Researcher: The site on this bacterial DUF2750 domain-containing protein mixes acidic and basic side chains with a few hydrophobic ones. How does a binder compete with water for a surface like that?

Modeller: It has to repay the cost of stripping water from polar groups with a good match in shape and chemistry. Every structure and effect we discuss is a computed prediction, with no binding measurement behind it.

Researcher: The target sequence is: MSQSGSQAAAFFREVRQSRVVWLVRDNDGMPTHLSADDTRSLPFWSTSARAQRAAKIWGHGLRVESMPLETWRDRELPDYARDGLKIGINWSGSRLVGWDFTPLEVLNRLAAAD

The starting design, an 81-residue minibinder, is: PPLSPEELDRVFARMAARALEIAARKGRMPTSTEATAIFRELAGDLAPEDKEELRRRLRRFIIKRAEAAGQGPYLVVIEVP

Backbone model:
Amino acid sequence: MSQSGSQAAAFFREVRQSRVVWLVRDNDGMPTHLSADDTRSLPFWSTSARAQRAAKIWGHGLRVESMPLETWRDRELPDYARDGLKIGINWSGSRLVGWDFTPLEVLNRLAAAD
Amino acid sequence: PPLSPEELDRVFARMAARALEIAARKGRMPTSTEATAIFRELAGDLAPEDKEELRRRLRRFIIKRAEAAGQGPYLVVIEVP
């Protein structure tokens, strides 16, 4: 399993236990990544510590925030799917790299763990 | 009480007009702080269901226009009071 795949598997295990999803943002909003195919990815983390490391790497005074897993799963993911957004999972390292998933793929993995 | 669909459309039209006023003045779509201020002014007293629908509409409105303008790597976050 690649390091990115291992980090993705850890995400699902960790949020199942904590029931909380973490993000980073500032007053402008959440940072995103725009891929070569013009798909925008929103990054999320399974723990505060992972999000804090990512916020430090990105810089610019980003703060860490959380939301309940149920809110993310039931309200946000469907909205992201409608808007054509993808989900970055536990991006890490100096270049903040990781796998991107469609919201449907994330929903399916959450449902499989239930 | 929840708004009728026509009332929701009118509130959203006011939100959109305020967002476009910022865009005309500043040459960019609103930040999260600016969008939240619009939301609090126009929807802060509404029922939770109406707030959630308007949050979704305003977020989408801003995202689509910011993308069309080649603006910003950020997704605006609207804080619902």

Modeller: That design has no reliably predicted position on the target. Each candidate is compared with the parent sequence, meaning the best design so far, and all mutations are in the binder.

Researcher: Is the R56H/V77W candidate predicted to bind less or more avidly than the parent sequence?

Modeller: About equally avidly. Helix 3 trades an arginine for a mostly neutral histidine, and a loop valine becomes a bulky tryptophan. Neither design settles into a dependable pose, so there are no contacts to interpret. The parent sequence stays.

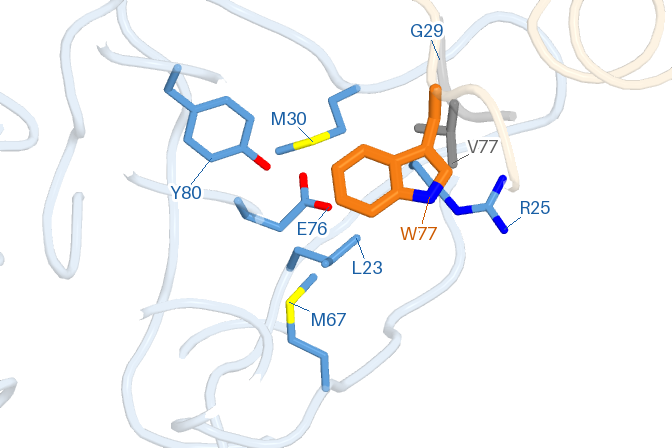
Binder mutation V77W, with the old side chain in gray, the new in orange, and target residues including R25, M30 and Y80 in blue. The close-ups each come from a single predicted structure, whose polar contacts are dashed; some don't hold up in repeat predictions, and the text doesn't count them.

Researcher: Does E52Q/L75D make the association less stable?

Modeller: Yes, the modelled association becomes less stable. Helix 3 loses a negative charge, while a hydrophobic loop residue becomes acidic. Aspartate is costlier to bury than leucine, but with the pose unresolved, neither mutation can be blamed. Both are dropped.

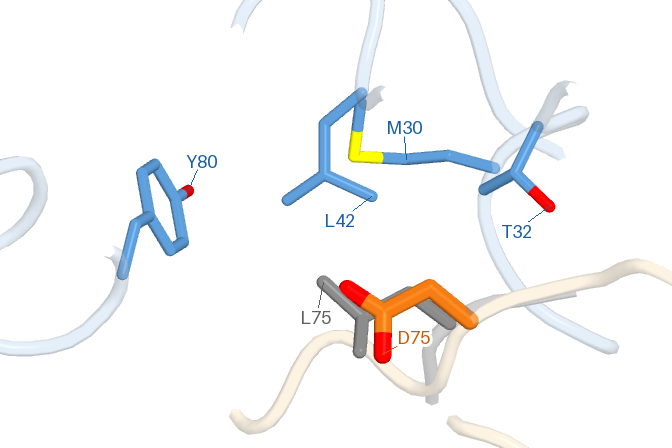
Binder mutation L75D, with target M30, T32, L42 and Y80.

Researcher: Which direction does binding move with T33S/Y74V?

Modeller: Downward, in the prediction. The pair removes a methyl group from helix 2 and an aromatic ring from a loop. That may leave less surface for packing, though the binder's placement is too uncertain to tell. Neither is kept.

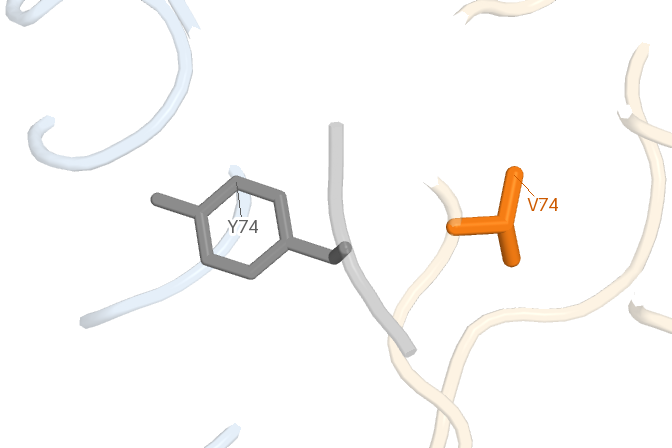
Binder mutation Y74V, with the old binder laid onto the new pose and no target residue near enough to draw.

Researcher: Does E52F/R59W make the binder stick better?

Modeller: No, it makes predicted binding worse. Two charged residues on helix 3 become large aromatics, and the added hydrophobic surface brings no definite pose. The cause remains open, and the parent sequence stands.

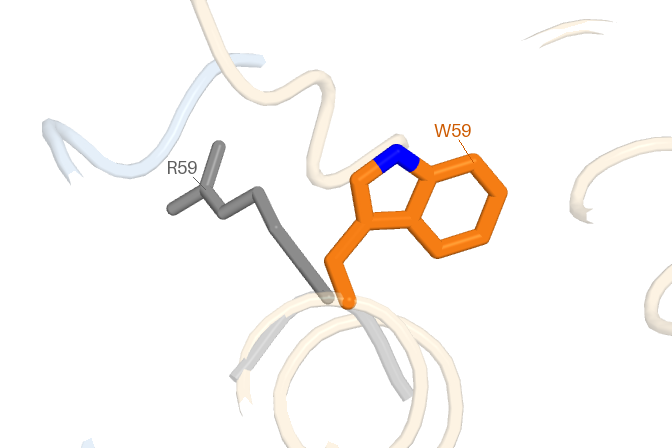
Binder mutation R59W, with the old binder superimposed on the new pose and no target residue close enough to show.

Researcher: Could S32G/R59L weaken the interaction?

Modeller: Yes, it is expected to weaken it. Glycine can loosen helix 2, and leucine removes a positive charge from helix 3. Either might matter, but there is no trustworthy interface to check, and both are set aside.

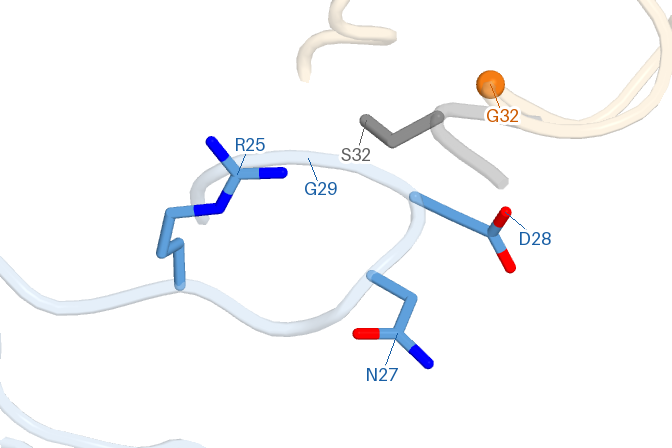
Binder mutation S32G, with target R25, N27, D28 and G29.

Researcher: Does the L75V/V76P candidate lose affinity?

Modeller: No, predicted affinity is roughly preserved. Shortening one loop side chain and stiffening the adjacent backbone leaves the binder's position just as undefined, so the parent sequence is unchanged.

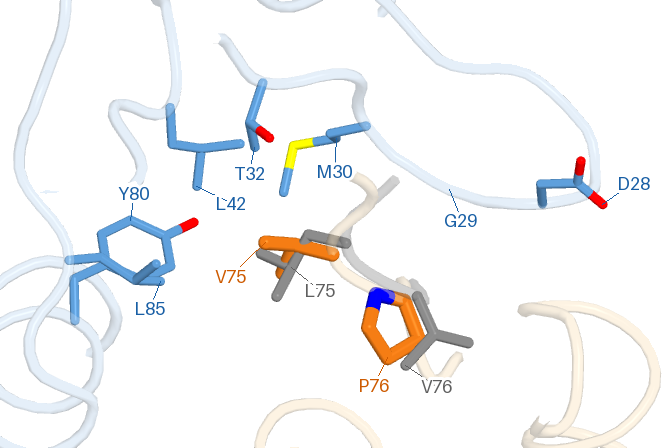
Binder mutations L75V/V76P, with target residues including M30, T32, L42 and Y80.

Researcher: Does Y74K/V76P bind less or more avidly?

Modeller: About equally avidly, as computed. The same loop proline now comes with a lysine in place of tyrosine. Again no clear pose emerges to explain the result, and neither mutation goes forward.

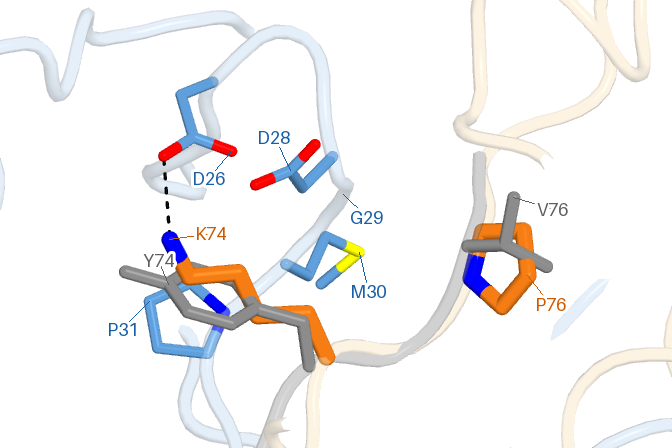
Binder mutations Y74K/V76P, with target D26, D28, G29, M30 and P31.

Researcher: Does R28K/P73A destabilize the association?

Modeller: No, the predicted association becomes more stable, and the binder takes a defined pose. Both positions lie in loops. Binder K28 makes no lasting contact with the target, whereas binder A73 hydrogen-bonds through its backbone to target T32, including backbone to backbone. Proline lacks an amide hydrogen and restricts the chain, so replacing it plausibly permits this pairing, although the two mutations are not separated. This candidate becomes the parent sequence.

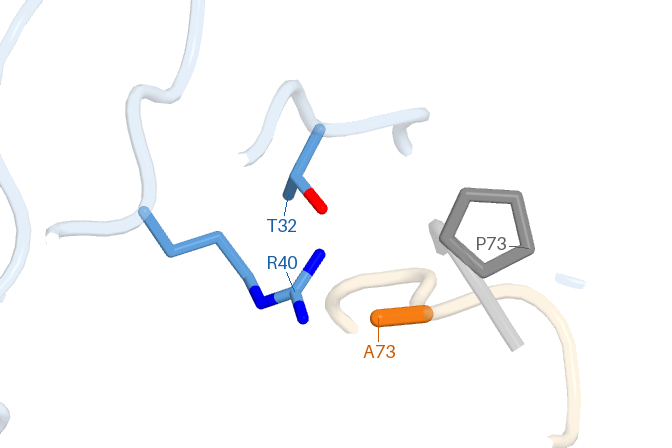
Binder mutation P73A, with target T32 and R40.

Researcher: Which way does binding move with A73E/E79D?

Modeller: Upward, by prediction. Binder E73 keeps the backbone bonds to target T32. Further along the loop, binder E79 only grazes target R25, but the shorter D79 forms a salt bridge with it. Binder E52 also comes to rest against target R75. The new bridge is a plausible contributor, though either mutation could be helping. Both enter the parent sequence.

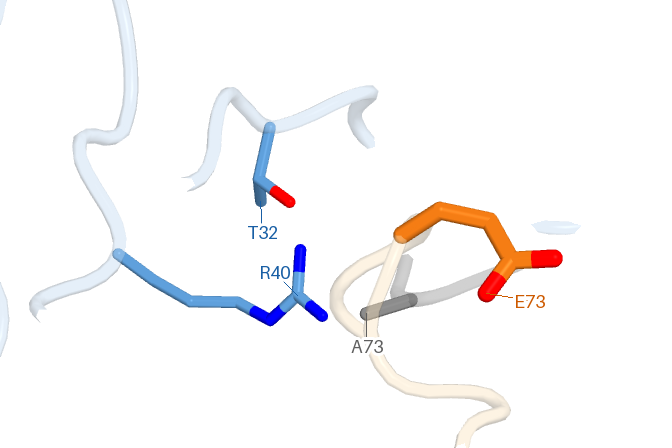
Binder mutation A73E, with target T32 and R40.

Researcher: Does E67D help the binder stick?

Modeller: No, modelled binding stays roughly where it is. On helix 3, binder E67 both lies against target R40 and forms a salt bridge with it. Aspartate keeps the bridge but loses the packing, and binder R60 loses its hydrogen bond to the backbone of target R82. The charge seems to matter more than the reach here. The parent sequence keeps E67.

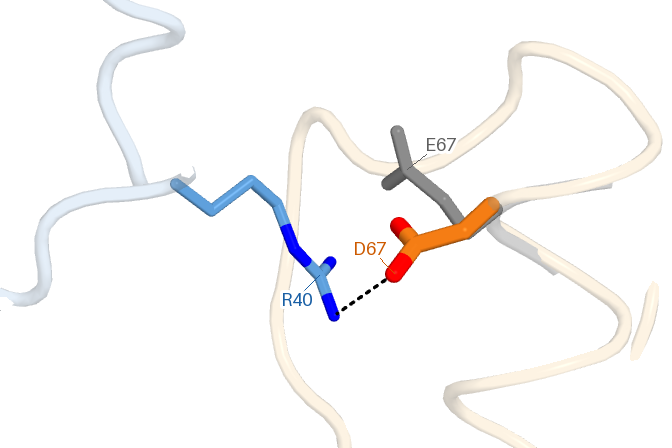
Binder mutation E67D, with target R40.

Researcher: Could R59Q weaken the interaction?

Modeller: Yes, it is predicted to weaken it greatly. Binder R59, on helix 3, packs against target Y80 and forms a salt bridge with target D83, while glutamine finds no consistent partner. Since this mutation comes alone, it suggests that arginine's length and positive charge are important beside this acidic target helix. R59 stays.

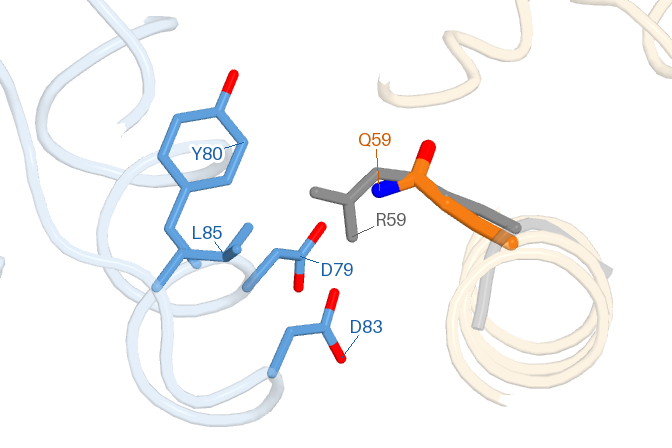
Binder mutation R59Q, with target D79, Y80, D83 and L85.

Researcher: Does E52Q/R59E lose affinity?

Modeller: Yes, much of the predicted affinity is lost, along with any dependable pose. In the parent sequence, binder E52 packs against target R75 but sits near the like charge of target D79. Any relief from neutralizing it is probably outweighed by the charge reversal at binder position 59, which puts an acid where arginine meets target Y80 and D83. The effects are not separated, and both mutations are dropped.

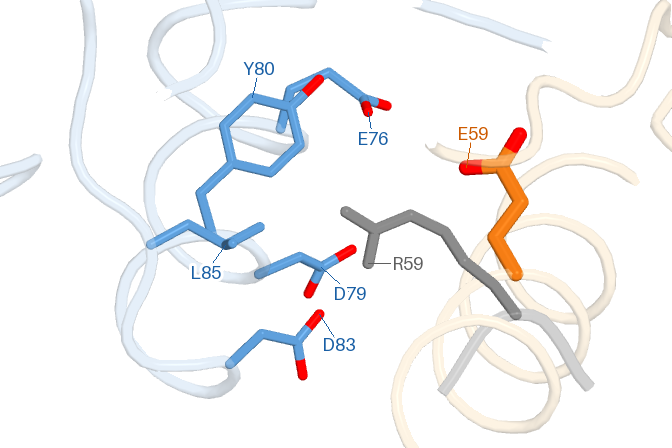
Binder mutation R59E, with target E76, D79, Y80, D83 and L85.

Researcher: Is E73L/D79W a less or more avid binder?

Modeller: Far less avid in the prediction, and its placement becomes uncertain. Two loop acids turn hydrophobic, and neither the backbone bonds to target T32 nor the bridge to target R25 can be counted on. This loop may need its polar character at one or both positions. The parent sequence stands.

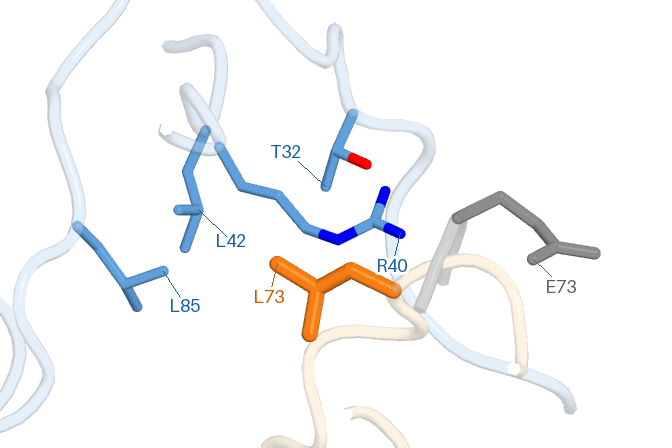
Binder mutation E73L, with target T32, R40, L42 and L85.

Researcher: Does E73M make the complex less stable?

Modeller: Yes, the computed complex is less stable. Methionine keeps the loop's backbone bonds to target T32, and binder R59 even gains salt bridges with target E76 and D79, so the contacts do not explain the decline. Glutamate may offer a longer-range attraction to nearby target R40, but that is conjecture. E73 is retained.

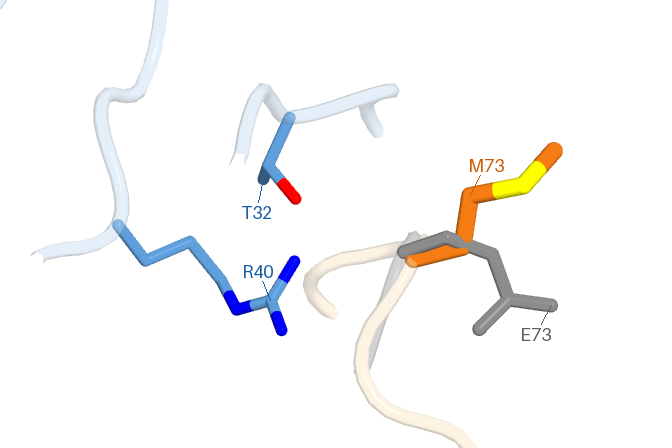
Binder mutation E73M, with target T32 and R40.

Researcher: Where does binding move with R55F?

Modeller: Nowhere much; the prediction stays flat. On helix 3, binder R55 forms a salt bridge with target D79 but lies close to the positive target R75. Phenylalanine gives up both attraction and repulsion and packs against that arginine instead. Meanwhile binder E52 no longer crowds target D79, binder R60 packs against target D83, and binder R59 switches from target Y80 and D83 to target E76 and D79. Gains and losses appear to cancel, and R55 stays.

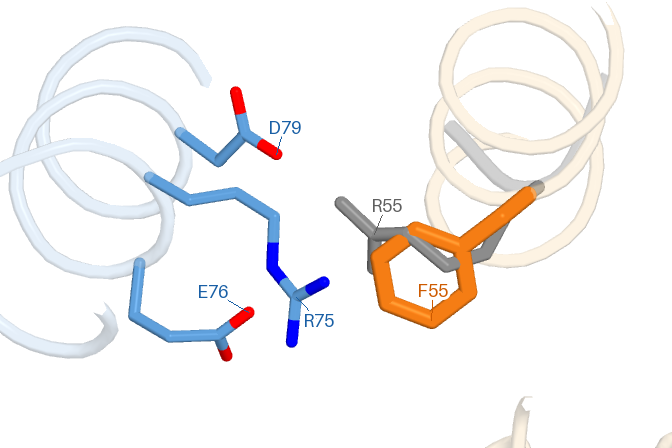
Binder mutation R55F, with target R75, E76 and D79.

Researcher: Does T31H/E73Y make the binder stick better?

Modeller: No, predicted binding is worse. Both loop positions keep their contacts, binder H31 lying against target D28 and binder Y73 bonding through its backbone to target T32. However, binder G72 loses its hydrogen bond to target T32, and binder R59 makes the same switch of partners. Losing the acid at position 73 would fit the E73M result, but T31H may also contribute. Neither is kept.

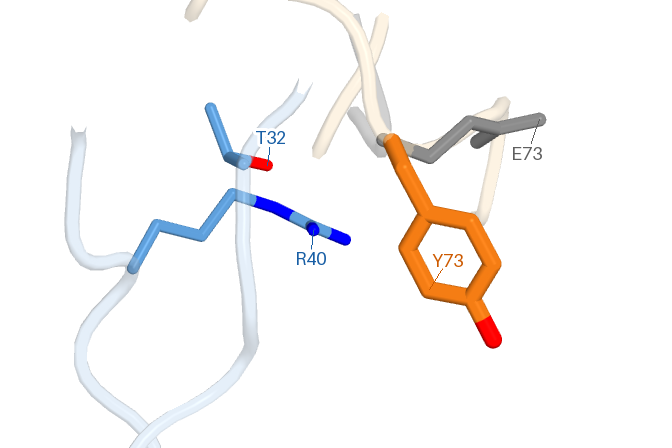
Binder mutation E73Y, with target T32 and R40.

Researcher: Could D79L weaken the interaction?

Modeller: Yes, it is expected to. Binder D79 forms a salt bridge from its loop to R25 on a target strand, whereas leucine only brushes that arginine. The two side chains have similar shapes, which points to the lost charge as the cause. The aspartate stays.

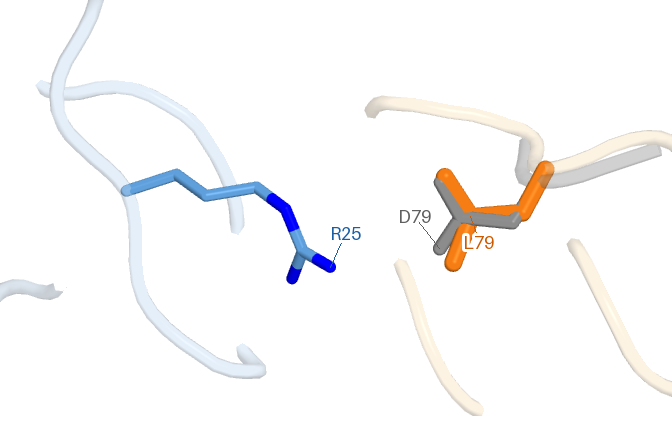
Binder mutation D79L, with target R25.

Researcher: Does the I63F candidate lose affinity?

Modeller: No, it makes a large gain in predicted affinity. Binder I63, on helix 3, hardly reaches target D83, while phenylalanine packs against target R40, D83 and L85. The broad ring probably fills space that isoleucine leaves open. Binder K64 also gains a hydrogen bond to the backbone of target D83, and binder R59 moves from target Y80 and D83 to target E76 and D79. That switch also occurs in candidates that do not improve, so the ring's packing is the likelier cause. I63F is kept.

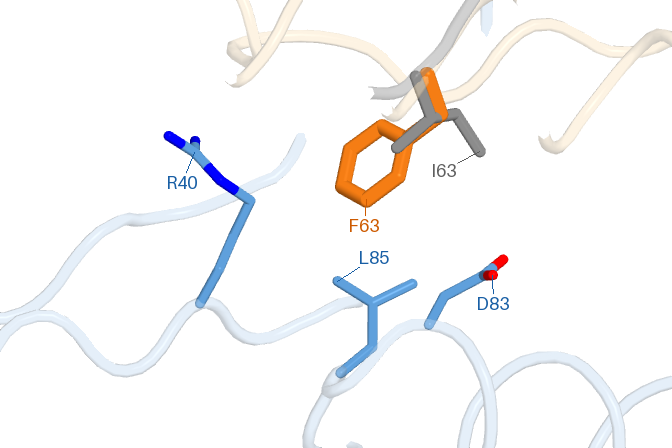
Binder mutation I63F, with target R40, D83 and L85.

Researcher: Which design ranks highest overall?

Modeller: That candidate, which carries R28K/I63F/P73E/E79D relative to the start. Its predicted binding is far better than the starting design's, and its interface is modelled with confidence. Its sequence is: PPLSPEELDRVFARMAARALEIAARKGKMPTSTEATAIFRELAGDLAPEDKEELRRRLRRFIFKRAEAAGQGEYLVVIDVP

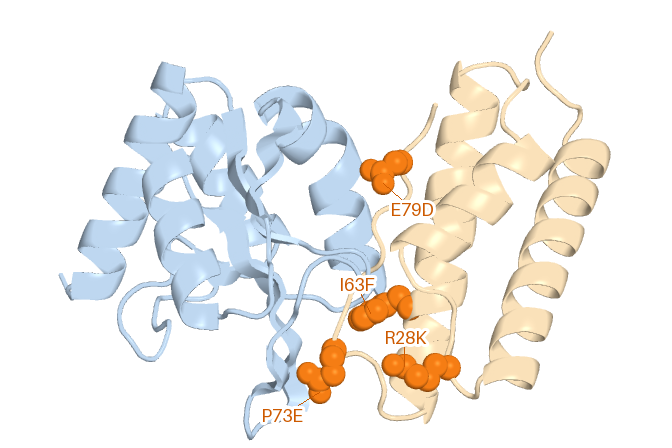
The whole final complex, with the target in pale blue, the binder in pale orange, and side chains that differ from the start as orange spheres.

Researcher: So what does this target want from a binder?

Modeller: On binder helix 3, the predictions favor an aromatic ring at position 63 against target R40, D83 and L85, and arginine at 59 facing target E76 and D79. In the final model, binder R55, R56 and R60 also pair with acids on that target helix, though position 55 tolerates phenylalanine. Binder E52 and E67 meet target R75 and R40 respectively, with either acid serving at 67.

In the following binder loop, they favor glutamate at 73, with its backbone paired to target T32, and aspartate at 79 for target R25. Binder Y74, L75 and V77 gather around target M30, while binder T31, S32 and T33 hold the target loop from N27 to G29, although no single mutation isolates these contacts.

The predictions argue against neutralizing or reversing the charge at binder position 59, against hydrophobic replacements for the acids at 73 and 79, and, less directly, against proline at 73, where the backbone itself meets the target.